The starting design is a nanobody set against a largely helical surface of its target, a bacterial HEPN domain-containing protein. All structures and binding effects described here are computed, not measured.

Target sequence: MNALVAEWLAKAEQDYHSARRDYRARKFPNYDGAGFHAQQCIEKYLKGFLVSCGQPSAWGHDLLAITEKCLPFFPELELEKPLLALLTKFGVRYRYPGESALKADAKNAIKAMEQLRKLIREKLKLSD

Starting nanobody: QVQLQESGGGLVQTGGSLRLSCKASGRTSNIEIMAWSRQAPGKQREFVASIDFVKDRTYYSGSVKGRFTVSRDNAKETVYLQMNDLKPEDSAVYYCAAKERLLGSGIALYRVYWGRGTQVTVSS

Modelled complex:
Amino acid sequence: MNALVAEWLAKAEQDYHSARRDYRARKFPNYDGAGFHAQQCIEKYLKGFLVSCGQPSAWGHDLLAITEKCLPFFPELELEKPLLALLTKFGVRYRYPGESALKADAKNAIKAMEQLRKLIREKLKLSD
Amino acid sequence: QVQLQESGGGLVQTGGSLRLSCKASGRTSNIEIMAWSRQAPGKQREFVASIDFVKDRTYYSGSVKGRFTVSRDNAKETVYLQMNDLKPEDSAVYYCAAKERLLGSGIALYRVYWGRGTQVTVSS
Repeated sequence: MNALVAEWLAKAEQDYHSARRDYRARKFPNYDGAGFHAQQCIEKYLKGFLVSCGQPSAWGHDLLAITEKCLPFFPELELEKPLLALLTKFGVRYRYPGESALKADAKNAIKAMEQLRKLIREKLKLSD
Repeated sequence: QVQLQESGGGLVQTGGSLRLSCKASGRTSNIEIMAWSRQAPGKQREFVASIDFVKDRTYYSGSVKGRFTVSRDNAKETVYLQMNDLKPEDSAVYYCAAKERLLGSGIALYRVYWGRGTQVTVSS
């Protein structure tokens, strides 16, 4: 197993759990954090996929730009572009003062993360 | 090692058709996907179409769906891109790519190969 791929996936799983924890917190849910970590989770999964293909990891937080590099070898992602675009907004829009995510926005980010995580793990032939 | 050679590019008028070929040579038995991407001047390389040999499925970018068809000839280890109803915005260098599965356990690992490209120019 390639150690760098495994490191990217381990970091992605940290964000996966952070996103869910922030969303599900009963007293002080963090909907901005849930969305941020959901975007980070998928960003790291996509970068891990590129490394699994012997490609350098991409820079930046634009999941659509990273996805374009993945598409020749992971074409199923073409159908997921609406979810990838949704998550890209969370990596930027809610990091700073001026806008805050509603519960419904965070719920959509978590659902997108869950669907994309499953797809990427299947492509990497990982057990769930 | 796998080597990829594209052919079939050229100049064609708007509305015309062109067929690209990509021949894979060398150790090709573990190739799981072959794909076409394109790059116009000043733009980033973009996905066009792919054929997944394991799932026996084809995929297309939204910009070419319905106009382009990817296919293969297993006997010749060749993948084709049939391009119909060509538009000036289809003008680009078209690259063939392949994804080879590497043997091992655990996480799937791959090696990717790119051809040198073939120019397609669609005149108005």

The binder's CDR3 loop supplies much of the contact. Its I107 lies against target M1, V5, L9, L124 and L126, while its A108 and Y110 form backbone hydrogen bonds with target L124 and S52, respectively. Binder I33, A35, F47, A97, K99 and W114 gather around target P72 and F73. From CDR2, Y59 covers target P75 and E76, and binder K55 forms a salt bridge with that glutamate.

What happens when R101->Y, S105->T and I107->V are made together in CDR3? Binder R101 lies against the similarly charged target K125, binder S105 has no steady partner, and binder I107 occupies the hydrophobic patch around target V5 and L124.

Result: The mutant comes out ahead in the prediction and becomes the running best, with all three mutations carried forward. Y101 rests on target K125, T105 grazes target N2, and V107 keeps target V5, L124 and L126. Binder Y110 also gains contact with K125. Relief of charge repulsion is a plausible reason, though no single mutation can be given the credit.

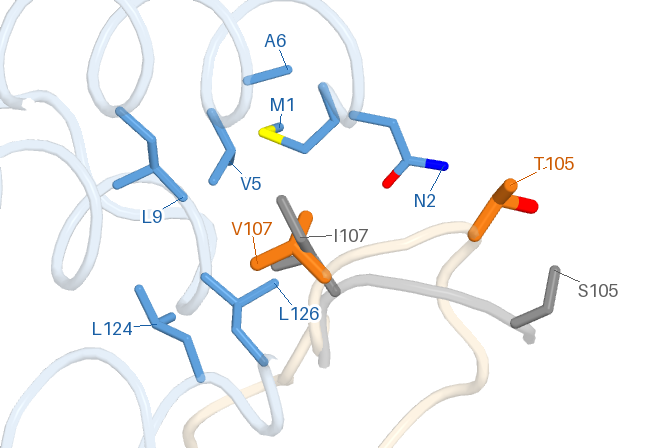
I107->V and S105->T near target N2, V5, L124 and L126, with old side chains gray, new ones orange and target residues blue. Only one of the repeated predictions is pictured each time, with dashes for its possible hydrogen bonds; a bond that most other predictions lack is treated as absent in the text.

How does L109->I fare? In the running best, this CDR3 leucine sits against target N2 and S52.

Result: Predicted affinity is essentially unchanged, and the leucine stays. I109 touches target M1 and N2, so the isomer appears to trade one contact for another of similar worth.

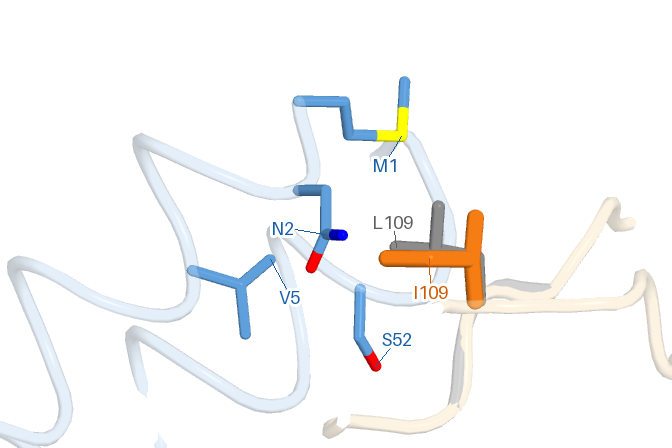
L109->I beside target M1, N2, V5 and S52.

What does V107->T do? The binder's valine nestles among target V5, L124 and L126.

Result: The calculation strongly disfavors it and finds no reliable placement for the nanobody. Threonine has nearly the shape of valine but replaces a methyl group with a hydroxyl, which is probably costly to bury among hydrocarbon side chains.

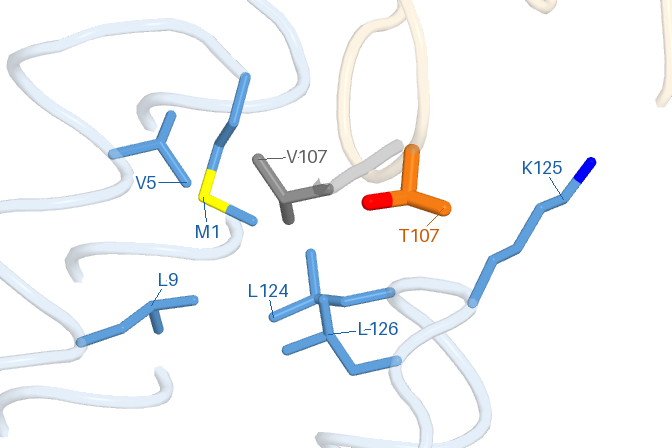
V107->T with target V5, L9, L124 and L126.

What follows from L109->G? The binder's leucine contacts target N2 and S52, and glycine has no side chain.

Result: The modelled interaction gets much weaker. G109 only brushes target S52, and binder V107 loses its hold on target V5 and L124. A side chain at 109 may help brace the neighboring part of the loop, which glycine would leave more flexible.

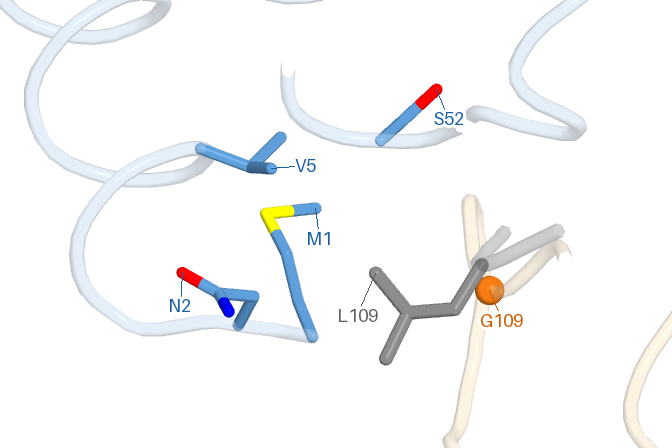
L109->G near target M1, N2, V5 and S52.

How does the nanobody respond to Y59->N, Y101->E and Y110->T together? Binder Y59 covers target P75 and E76, and binder Y101 rests on target K125. Binder Y110 touches target S52, C53 and K125 and hydrogen-bonds to the backbones of S52 and K123.

Result: Predicted affinity falls steeply, and the model cannot settle on a bound arrangement. Losing three aromatic rings probably removes too much packing for any attraction between E101 and target K125 to repay, but the individual effects cannot be separated.

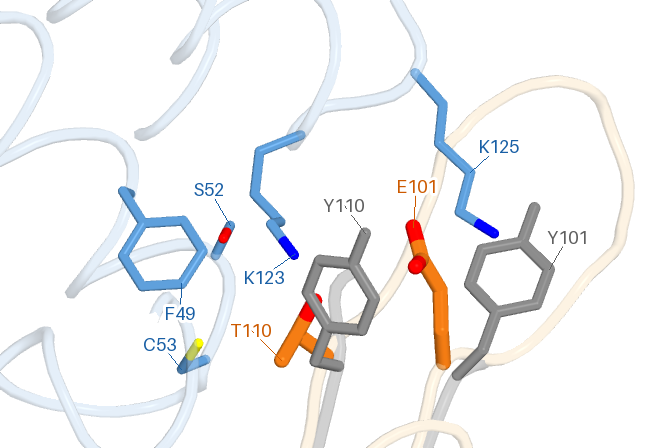
Y110->T and Y101->E, overlaid on the running best's pose, with target F49, S52, C53, K123 and K125.

What about A98->F, Y101->Q and A108->V, all in CDR3? A98 lightly touches target F73, and Y101 lies on target K125. A108 fits against target L124 and K125 and shares a backbone hydrogen bond with L124.

Result: This mutant comes out far behind in the prediction. F98 still only grazes target F73, and Q101 hydrogen-bonds to target K125. V108 keeps the same neighbors but lacks the backbone bond, while binder V107 loses target V5 and binder S50 loses target P75. A displaced loop could explain this, with any of the three mutations contributing.

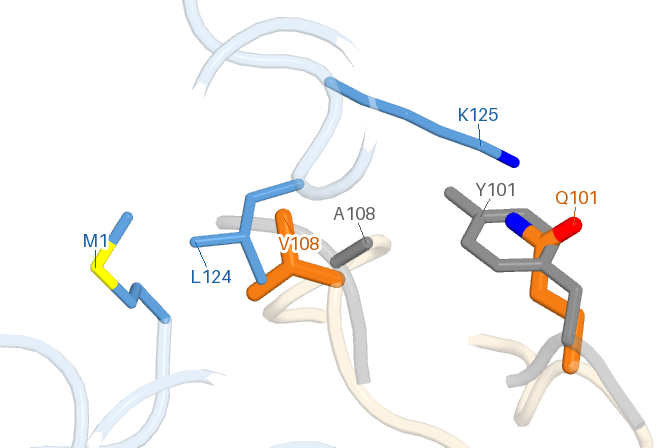
A108->V and Y101->Q beside target M1, L124 and K125.

Where do K99->R, Y101->P and T105->A lead? In CDR3, K99 lies on target F73, hydrogen-bonds to its backbone and sits near the positive target K123. Y101 contacts target K125, and T105 skims target N2.

Result: The combination is predicted to impair binding severely, leaving no dependable structure to inspect. Arginine retains the positive charge at 99 and proline constrains the loop backbone, but whether either is responsible remains open.

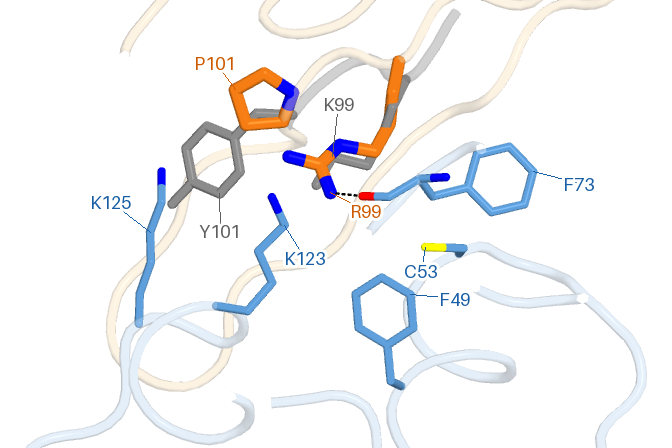
K99->R and Y101->P with target F73, K123 and K125.

What is the effect of L109->V? It puts a shorter, branched side chain where the binder's leucine meets target N2 and S52.

Result: The calculation places it about level with the running best, which is retained. V109 touches both target residues only lightly. Taken with isoleucine and glycine, this suggests that having an aliphatic side chain here matters more than its exact contacts.

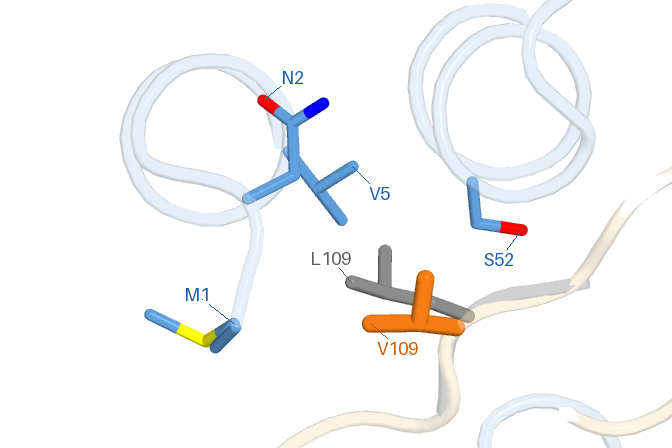
L109->V next to target M1, N2, V5 and S52.

How does I33->P turn out? In the running best, this CDR1 isoleucine rests against target F73 and P75.

Result: Predicted affinity drops sharply, and the nanobody's position becomes uncertain. Proline lacks a backbone NH and restricts the chain's angles, so it may distort the end of CDR1 as well as giving up the isoleucine's packing.

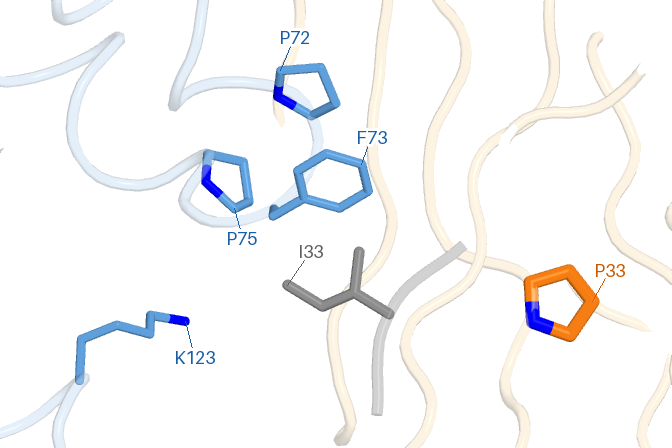
I33->P, superimposed on the running best's pose, near target P72, F73 and P75.

How do K55->T, Y110->R and R111->N perform as a set? Binder K55 pairs with target E76 and lies near target K123. Binder Y110 engages target S52, C53, K123 and K125, while binder R111 just reaches target C53.

Result: The set is heavily disfavored by the calculation, with no trustworthy complex emerging. It removes a salt-bridge partner and puts a positive charge at a position facing two target lysines. Either could hurt, and this mutant cannot distinguish them.

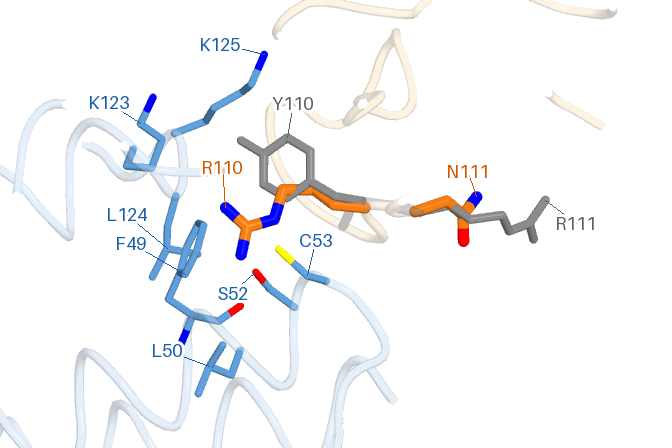
Y110->R and R111->N, laid onto the running best's pose, with target S52, C53, K123 and K125.

What happens with I33->M? A longer, more flexible hydrophobic side chain replaces the binder isoleucine that touches target F73 and P75.

Result: The modelled interaction gets weaker, so isoleucine stays. M33 touches the same two target residues, and binder K55 is no longer close to target K123. These contacts do not explain the decline.

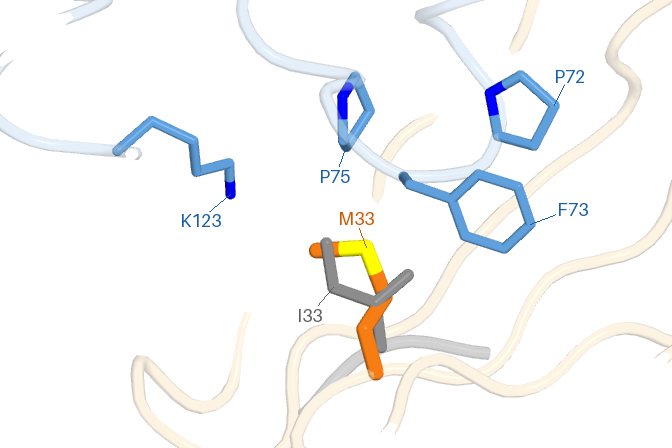
I33->M beside target P72, F73, P75 and K123.

What does Y110->L do on its own? The binder's tyrosine lies against target S52, C53 and K125, with hydrogen bonds to the backbones of S52 and K123.

Result: The mutant falls far behind in the prediction and cannot be placed with confidence. Leucine is hydrophobic but has neither a flat ring nor a hydroxyl, so the site likely depends on tyrosine's mix of packing and hydrogen bonding. That also fits the two earlier mutants that replaced Y110.

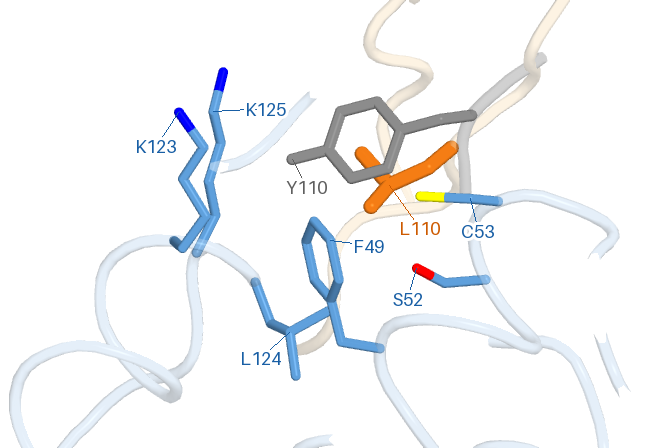
Y110->L, overlaid on the running best's pose, among target F49, S52, C53, K123 and K125.

How does K99->L fare? The binder's lysine rests on target F73 and hydrogen-bonds to its backbone, with target K123 close by.

Result: The mutation is predicted to improve binding and is carried forward in the new running best. L99 still lies on target F73, without the hydrogen bond or the charge. Binder K55 is no longer near target K123, binder I33 loses target F73, and binder Y110 gives up its packing against target S52. Removing repulsion while keeping a nonpolar contact apparently outweighs the losses.

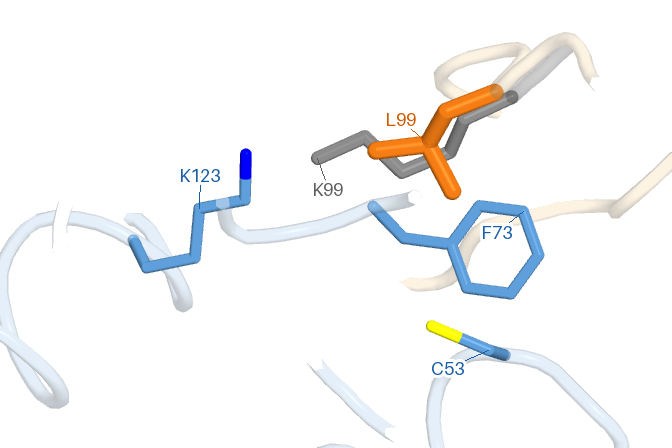
K99->L with target C53, F73 and K123.

What comes of I33->Q, A35->V and Y59->N together? In the running best, I33 and A35 of CDR1 touch target P75 and P72, respectively, and Y59 of CDR2 spans target P75, E76 and L79.

Result: The modelled interaction becomes far weaker, with no clear binding geometry. Polar replacements at 33 and 59 may suit this proline-bearing surface poorly, and valine may crowd position 35, but their shares are unknown.

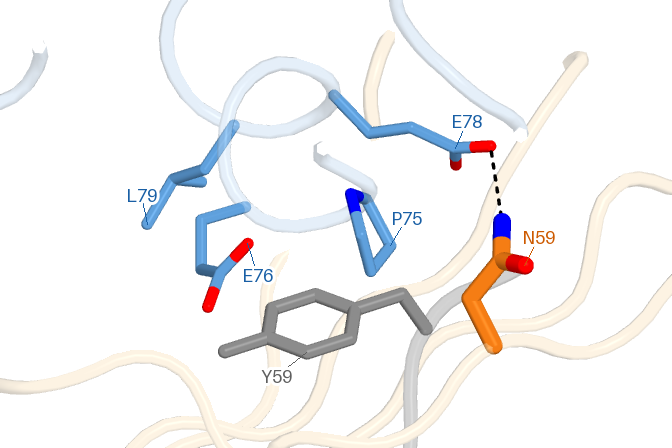
Y59->N near target P75, E76, E78 and L79.

What does I33->F bring? An aromatic ring replaces the binder isoleucine beside target P75.

Result: The calculation disfavors it by a wide margin and yields no reliable contacts. The ring may be too bulky. Since proline and methionine also come out behind, the position seems to need isoleucine's shape as well as its hydrophobicity.

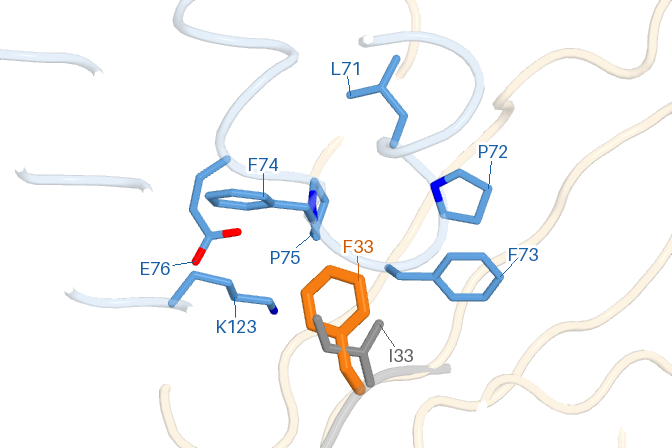
I33->F, superimposed on the running best's pose, with target P72, F73, P75 and E76.

The best design overall carries K99->L, R101->Y, S105->T and I107->V, and it comes out far ahead of the start in the prediction. Its interface is modelled with confidence and includes a salt bridge between binder E32 and target K125.

Final nanobody: QVQLQESGGGLVQTGGSLRLSCKASGRTSNIEIMAWSRQAPGKQREFVASIDFVKDRTYYSGSVKGRFTVSRDNAKETVYLQMNDLKPEDSAVYYCAALEYLLGTGVALYRVYWGRGTQVTVSS

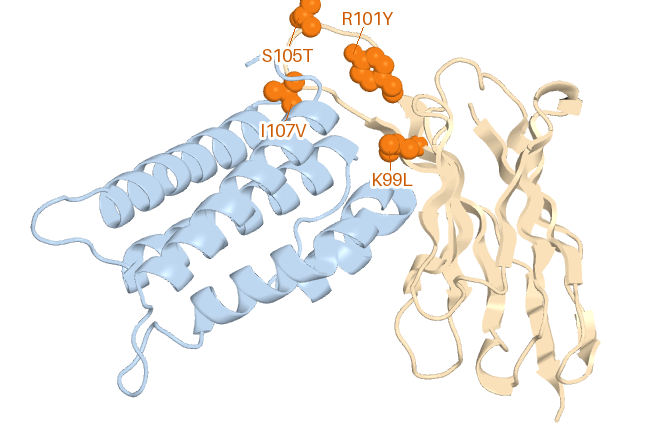
The whole final complex, with the target pale blue, the binder pale orange and the side chains that differ from the start as orange spheres.

Against this target, the predictions favor well-fitted nonpolar side chains on two patches. Around target P72, F73 and P75, that means isoleucine at binder 33 and leucine rather than lysine at 99. Against target V5, L124 and L126, it means a branched hydrocarbon such as valine at binder 107. They also favor tyrosine at binder 110, for packing and hydrogen bonding, while leucine, isoleucine and valine serve about equally at 109. The best model keeps binder K55, Y59, Y101 and A108 at the interface too, though none is tested alone.

The calculations argue against a polar group at binder 107, glycine at 109, proline or a larger side chain at 33, and losing the tyrosine at 110. Positive charge facing target K123, and probably K125, also appears best avoided.